# Designing a minibinder against a PPOX class oxidoreductase

The target was a bacterial TIGR03667 family PPOX class F420-dependent oxidoreductase.

Target sequence: MSGQYRGVSRLDPGDPMAKSVSERLTSEHVAWLTTVSATGTPQTSPIWFLWNGKDILIYSLESARTRNIRSNPRVSFNFDGNGSGGDIVVIEGDASISDVSPTDEERLLYLEKYKPTMDSYGWTIDDFSKKYKVPVRIAPTKFRYW

Starting binder sequence: SPREAYEQVLEAIRSGEFPEPAAESDSEFGRMLRNYASIFRFFRQRGLLSESIQARLIEKMEEMERAFFGE

Predicted starting complex, target first:
């Protein structure tokens, strides 16, 4: 049973569906990020991310994703649904690559979230950090969920 | 013992020095303890172990103690 469609610029804590979206932003480990090339080609790839209550932090490889963001900040971020078109969360946003490093608290929370997953791949924190060097921020402009 | 392992990691965080690793169990507690030890080492090795990060790690260790040994 899916809920009624919502398309909002901010999550209303009084809405149970919006609360569920916030909980998924904390608990979900993988999202799909779509970026758009300079010529208009959408490209979708999986990401790890940290939700801080306001925006989304990603550590990225230098890749098509970061090149696209530098030329076009408009992105779409989504979770898996339930396989039947329900339990959908899509976030439209503005992505940026900032010279300002993530805070030490953000680094700690990110590592706390993903250290077990790094272990499952046989990666050390150093292995990850040497490769995924580019901090990307996504500022949500619209939450779409049902 | 699991409490001895916990006390060793907590002391390392408080002192800023890490002793030689001991054998650890694969329990949920053991995995969590190894995770925080690894995170501590990351910050220490990079000169990022500020007083605020140290305090935060100690806070997480205390949460863990309550969850596994506490009331």
């Amino acid at each position: 049973m899916s809920g009624q469609y919502r398309g909002v610029s901010r999550l209303d804590p009084g809405d149970p569906m919006a609360k569920s979206v916030s909980e998924r932003l904390t608990s979900e480990h993988v999202a799909w990020l779509t970026t758009v090339s300079a010529t208009g080609t959408p490209q979708t790839s999986p990401i790890w991310f940290l939700w801080n209550g306001k925006d989304i932090l990603i550590y990225s490889l230098e890749s098509a994703r970061t090149r696209n963001i530098r030329s076009n900040p408009r992105v779409s971020f989504n979770f898996d649904g339930n396989g039947s078109g329900g339990d959908i969360v899509v976030i439209e946003g503005d992505a940026s690559i900032s010279d300002v490093s993530p805070t030490d608290e953000e680094r700690l929370l990110y590592l706390e979230k993903y250290k077990p997953t790094m272990d499952s791949y046989g990666w050390t924190i150093d292995d990850f950090s040497k490769k995924y060097k580019v901090p990307v921020r996504i500022a949500p402009t619209k939450f779409r969920y049902w | 013992s699991p409490r001895e392992a916990y006390e060793q990691v907590l002391e390392a965080i408080r002192s800023g020095e890490f002793p030689e690793p001991a054998a650890e169990s694969d329990s949920e507690f053991g995995r969590m303890l190894r995770n925080y030890a690894s995170i501590f080492r990351f910050f220490r090795q990079r000169g990022l172990l500020s007083e605020s990060i140290q305090a935060r790690l100690i806070e997480k260790m205390e949460e863990m103690e309550r969850a596994f040994f506490g009331e």

All structures and effects on binding described here came from computational prediction, not laboratory measurement.

## Helix 2 and its neighbours

The first candidate put lysine in place of Asn35, histidine in place of Tyr36 and tyrosine in place of Phe43. These binder residues had touched, respectively, the target's Lys115, its Glu112 (with a hydrogen bond), and its Asp104, Arg107 and Leu108; every residue numbered above 100 belongs to the target. Affinity was estimated to be far lower than that of the starting design, which remained the reference. No reliable complex emerged, and no single mutation could be blamed.

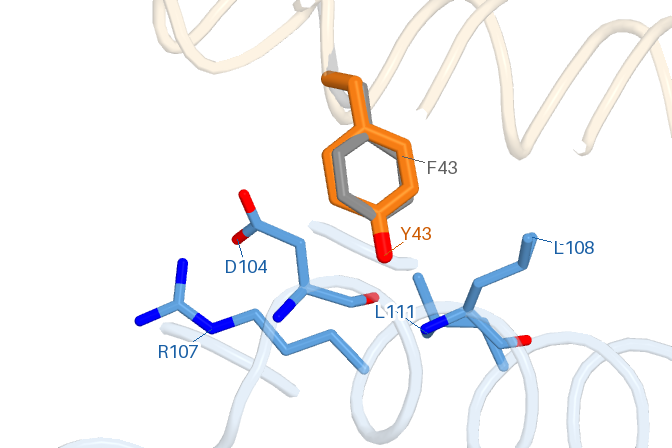
Tyrosine in place of Phe43, overlaid on the earlier pose near Asp104, Arg107, Leu108 and Leu111, with the old side chain gray, the new orange and target residues blue. Throughout, dashed lines are the polar contacts of just the one model drawn; the text counts only contacts that most of the models share.

Next came tryptophan in place of Ser38, which had only grazed Lys115 and Ile125. The predicted consequence for complex formation was a loss. The ring lay against Leu111, Lys115 and Ile125, and Asn35 reached Pro116, so the contacts did not explain the decline.

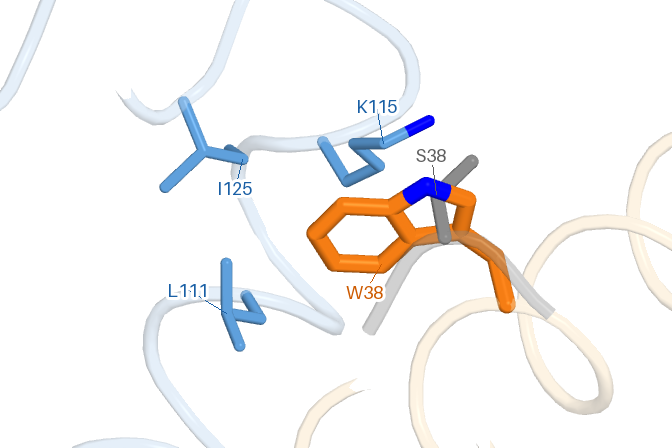
Tryptophan in place of Ser38, near Leu111, Lys115 and Ile125.

Consider tyrosine in place of Asn35, which rested on Lys115, with histidine in place of Ile39, which rested on Leu111. The pair greatly worsened modelled binding and left the binder's placement uncertain. A polar ring may have suited Leu111 poorly, though either mutation could have been responsible.

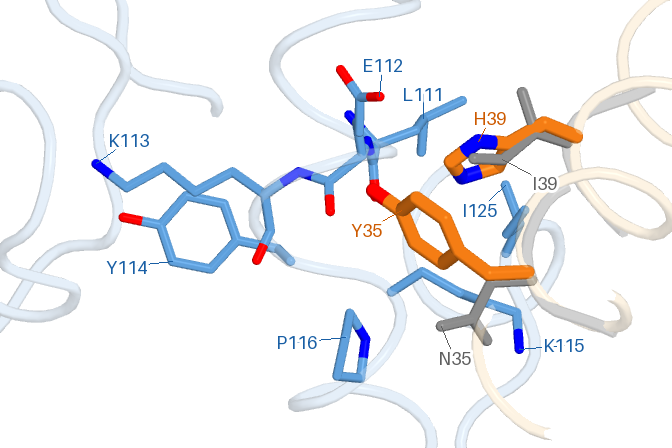
Tyrosine in place of Asn35 and histidine in place of Ile39, overlaid on the earlier pose near Leu111, Lys115 and Pro116.

Alanine in place of Phe43 removed the ring that met Asp104, Arg107 and Leu108. This variant lost much of its predicted affinity and had no dependable docking position. A methyl group probably left too much space unfilled.

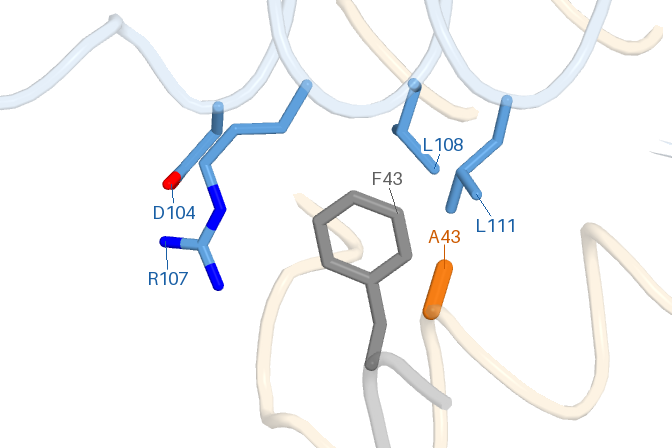
Alanine in place of Phe43, near Asp104, Arg107, Leu108 and Leu111.

Another candidate combined lysine in place of Phe43, phenylalanine in place of Arg56 and methionine in place of Leu57. Arg56 had formed a salt bridge with Glu105, and all three old residues had touched Leu108, Leu57 only lightly. Estimated affinity fell far below the reference's, with no credible complex. Lysine near Arg107 was one plausible cause, but was not tested alone.

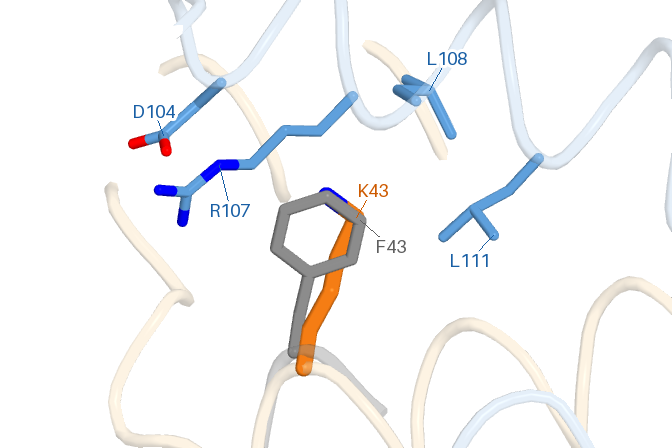
Lysine in place of Phe43, overlaid on the earlier pose near Asp104, Arg107, Leu108 and Leu111.

Threonine in place of Ile39 altered the contact with Leu111. The computed result was a large loss of binding, without a settled pose. Smaller and more polar, threonine presumably covered this hydrophobic surface poorly.

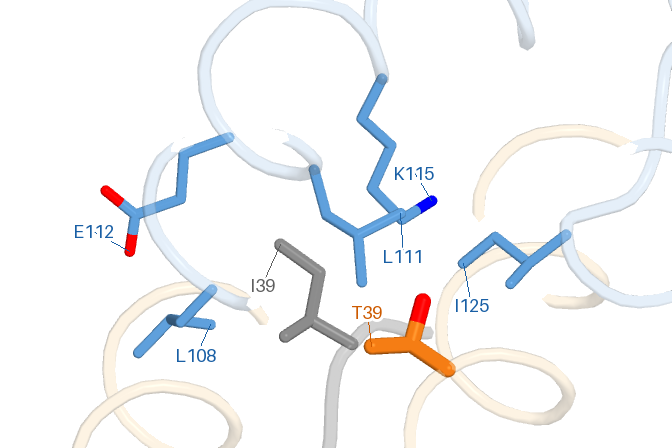
Threonine in place of Ile39, near Leu108, Leu111 and Ile125.

Alanine in place of Ser50 and asparagine in place of Leu57 changed residues that merely brushed Asp104 and Leu108, respectively. Together they severely worsened predicted binding, and the model could not place the binder reliably. Such light contacts hardly explained this; Leu57 may have supported the binder's own fold.

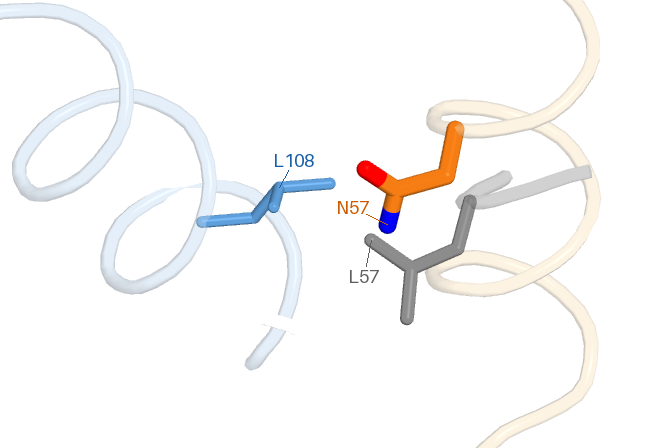
Asparagine in place of Leu57, near Leu108.

Tyrosine in place of Phe43 was then tried alone, against Asp104, Arg107 and Leu108. The variant lost much of its modelled affinity, again without a trustworthy complex. The site apparently could not accommodate even an added hydroxyl.

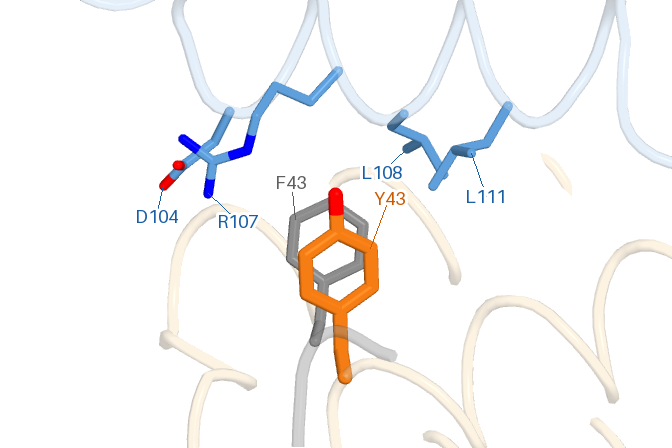
Tyrosine in place of Phe43, near Asp104, Arg107, Leu108 and Leu111.

Next came lysine in place of both Ser50 and Ile53, which bordered Asp104, with methionine in place of Arg56, the partner of Glu105 and Leu108. Affinity was estimated to be far below the reference's, and the docking was uncertain. Lysines near an aspartate apparently did not make up for whatever the combination disrupted.

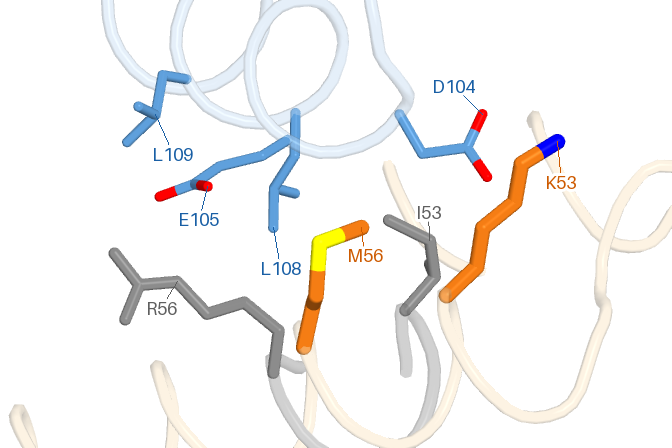
Methionine in place of Arg56 and lysine in place of Ile53, near Asp104, Glu105 and Leu108.

Isoleucine in place of Phe43 kept a hydrophobic group facing Asp104, Arg107 and Leu108. The prediction was a large loss, with no convincing bound arrangement. Taken with alanine and tyrosine, this suggested that the site needed phenylalanine's flat, wholly nonpolar ring.

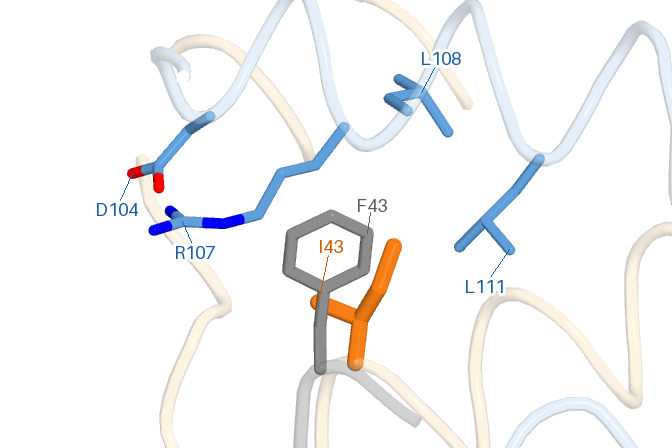
Isoleucine in place of Phe43, near Asp104, Arg107, Leu108 and Leu111.

## The rim around Lys115, Asp126 and Arg107

Consider tyrosine in place of Phe42, which lay on Leu111 and Ile125, with lysine in place of Arg46, which formed a salt bridge with Asp126. These left predicted binding about the same and were not kept. Both sets of contacts survived, Tyr42 added a hydrogen bond to Ser129, and Phe43 traded Asp104 for Leu111. The conserved ring and charge probably explained the tolerance.

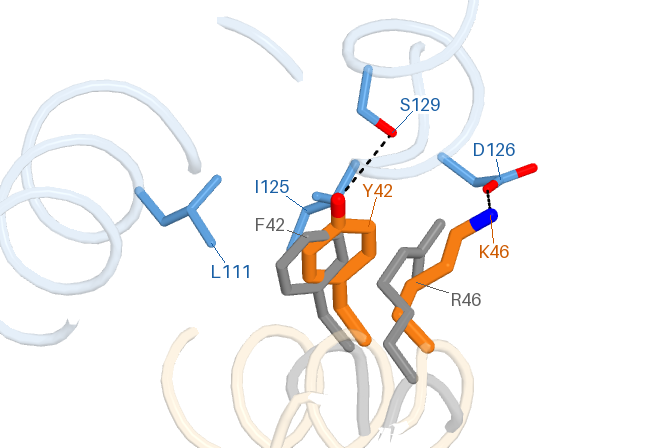
Tyrosine in place of Phe42 and lysine in place of Arg46, near Leu111, Ile125, Asp126 and Ser129.

Aspartate in place of Ser38 revisited the light contact with Lys115 and Ile125. The variant gained predicted affinity and became the reference. Asp38 formed a salt bridge with Lys115, which apparently outweighed repulsion from nearby Asp119. Charge pairing seemed to offer what tryptophan's bulk had not.

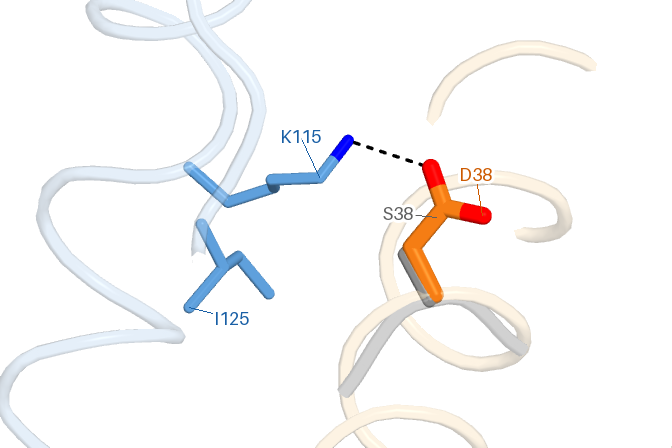
Aspartate in place of Ser38, near Lys115 and Ile125.

Glutamate in place of Asn35, now hydrogen-bonded to Lys115, came with tyrosine in place of Lys60, which lay against Glu112. Estimated affinity was far lower than the reference's, and no reliable pose remained. A further acid may have crowded Asp38 and Asp119, or Glu112 may have needed its positive neighbour.

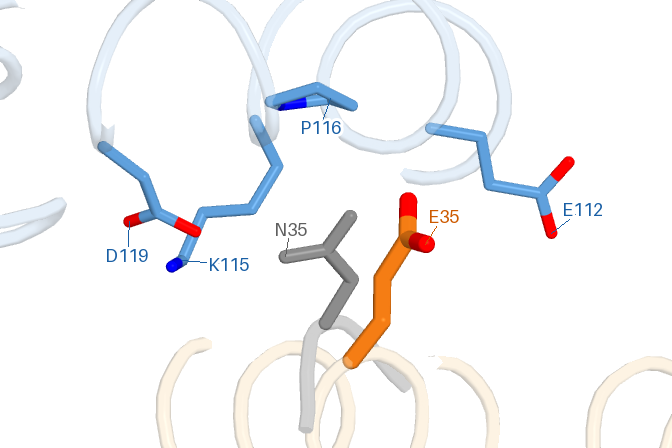
Glutamate in place of Asn35, near Glu112, Lys115, Pro116 and Asp119.

Tyrosine in place of Arg34, which had no consistent target contact, accompanied glutamine in place of Arg46, the partner of Asp126. The computed effect on binding was a loss. Tyr34 only skimmed Lys115 and Asp119, Gln46 made a hydrogen bond to Asp126, and Ile53 left Leu108. Giving up the salt bridge may have contributed.

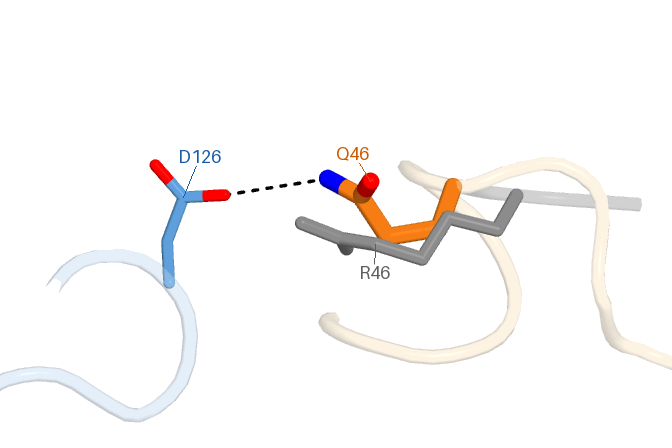
Glutamine in place of Arg46, near Asp126.

Glutamate in place of Leu48 changed a loop residue with only slight contact to Asp104 and Arg107. It improved modelled binding and was carried forward. Glu48 formed a salt bridge with Arg107, the likely source of the gain. Ile39 and Phe42 also widened their contacts around Ile125, while Phe43 and Ile53 lost touch with Leu108.

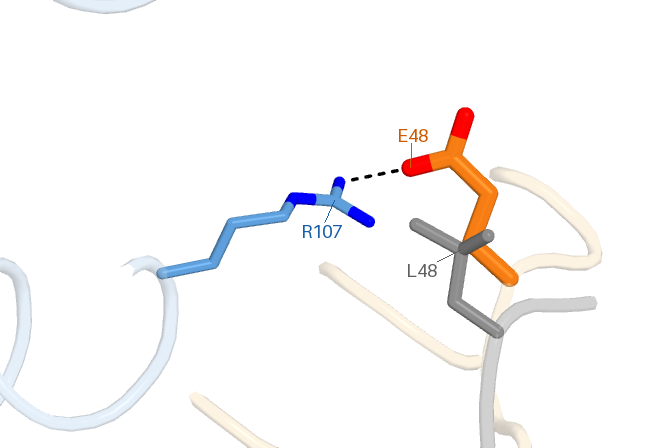
Glutamate in place of Leu48, near Arg107.

## The helical face from Asp104 to Lys115

The next candidate had phenylalanine in place of Ile39, then touching Leu111, Glu112 and Ile125, and arginine in place of Lys60, then paired with Glu112. It gained predicted affinity and became the reference. Phe39 extended to Leu108 and Lys115, while Arg60 bridged both Glu105 and Glu112 and touched Leu108. Phe42 left Leu111, and Arg56 left Leu108. Fuller hydrophobic coverage and wider charge pairing could each have helped.

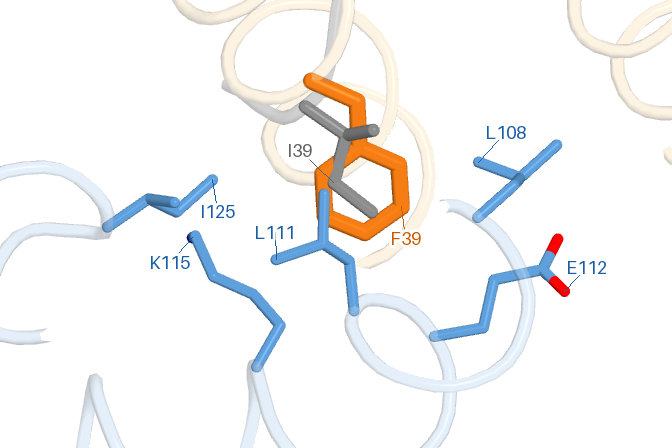
Phenylalanine in place of Ile39, near Leu108, Leu111, Glu112, Lys115 and Ile125.

Isoleucine in place of Asn35 removed the amide that hydrogen-bonded to Lys115. Affinity was estimated to be far lower than the reference's. Ile35 still lay against Lys115 and reached Pro116, suggesting that nonpolar contact could not substitute for that bond.

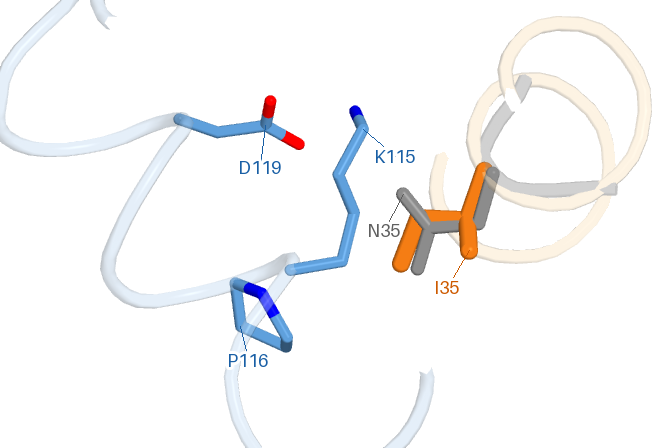
Isoleucine in place of Asn35, near Lys115, Pro116 and Asp119.

Proline in place of Ala22, away from the interface, was combined with threonine in place of Ser50, which grazed Asp104, and phenylalanine in place of Arg56, which paired with Glu105. The prediction was a gain in binding, and all three were kept. Thr50 hydrogen-bonded to Asp104, Phe56 covered Leu108, Leu109 and Glu112, and Pro22 stayed clear of the target. Phe43 and Ile53 regained Leu108, while Arg60 lost it and Glu105. Burying the leucines plausibly outweighed the lost salt bridges, although no mutation was isolated.

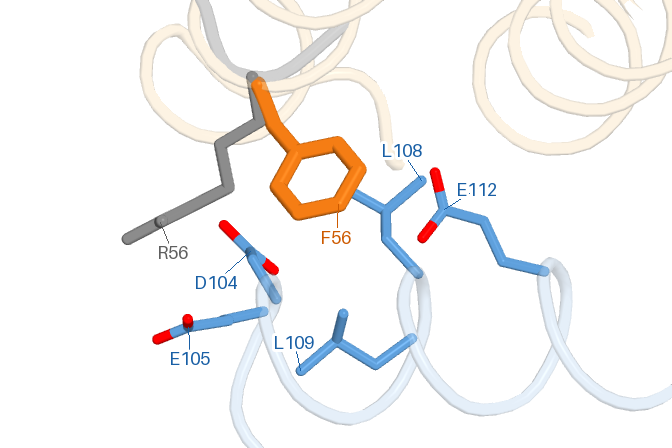
Phenylalanine in place of Arg56, near Glu105, Leu108, Leu109 and Glu112.

Isoleucine in place of Asn35, the hydrogen-bond partner of Lys115, returned with serine in place of Gln45 and leucine in place of Phe69, neither in steady contact with the target. The combination worsened predicted binding and was dropped. Ile35 again touched Lys115 and Pro116 without the hydrogen bond, a likely contributor. Phe39 and Leu57 also slipped off Leu108.

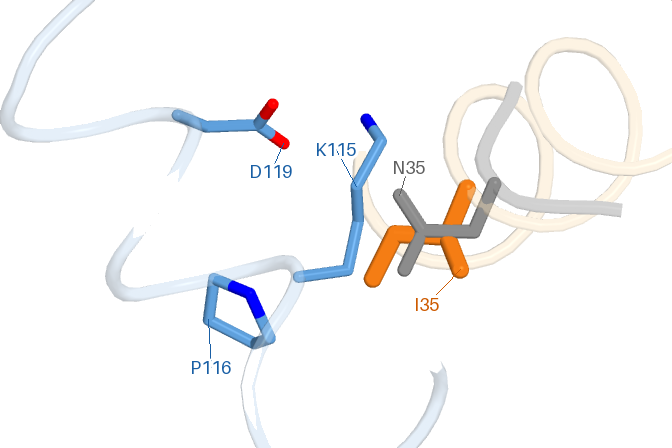
Isoleucine in place of Asn35, near Lys115, Pro116 and Asp119.

## The interface as a whole

The best design carried Pro22, Asp38, Phe39, Glu48, Thr50, Phe56 and Arg60. It was predicted to bind far better than the start, with a confidently modelled interface.

Final binder sequence: SPREAYEQVLEAIRSGEFPEPPAESDSEFGRMLRNYADFFRFFRQRGELTESIQAFLIERMEEMERAFFGE

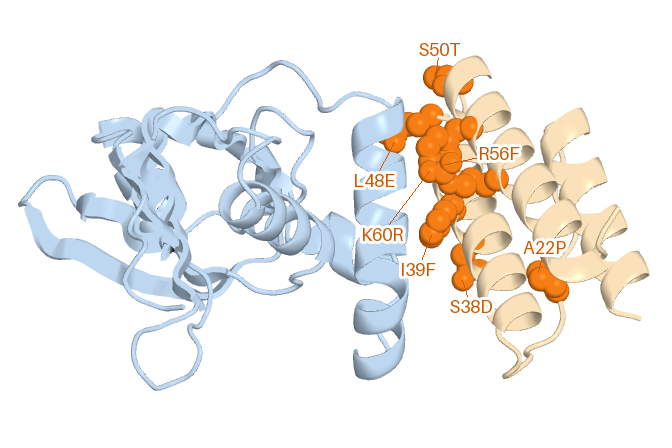
The final complex, with the target pale blue, the binder pale orange and side chains that differ from the start as orange spheres.

The predictions favored a hydrophobic centre over the target's Leu108, Leu109, Leu111 and Ile125. Binder position 43 needed phenylalanine, and position 39 a sizeable nonpolar side chain. Phenylalanines at 39 and 56 fitted well, though each arrived with other mutations. Phe42, Ile53 and Leu57 completed this surface.

Around it, the predictions favored matched polar partners: Asn35 and Asp38 for Lys115, Glu48 for Arg107, Tyr36 and Arg60 for Glu112, and Thr50 and Ser52 for Asp104. Support for a positive charge at 46 was weaker, since Arg46 ended near the like-charged Arg107 without its bridge to Asp126.

The modelled results argued against replacing Phe43, putting a small polar residue at 39, placing tryptophan at 38, or exchanging Asn35's hydrogen bond for hydrophobic contact.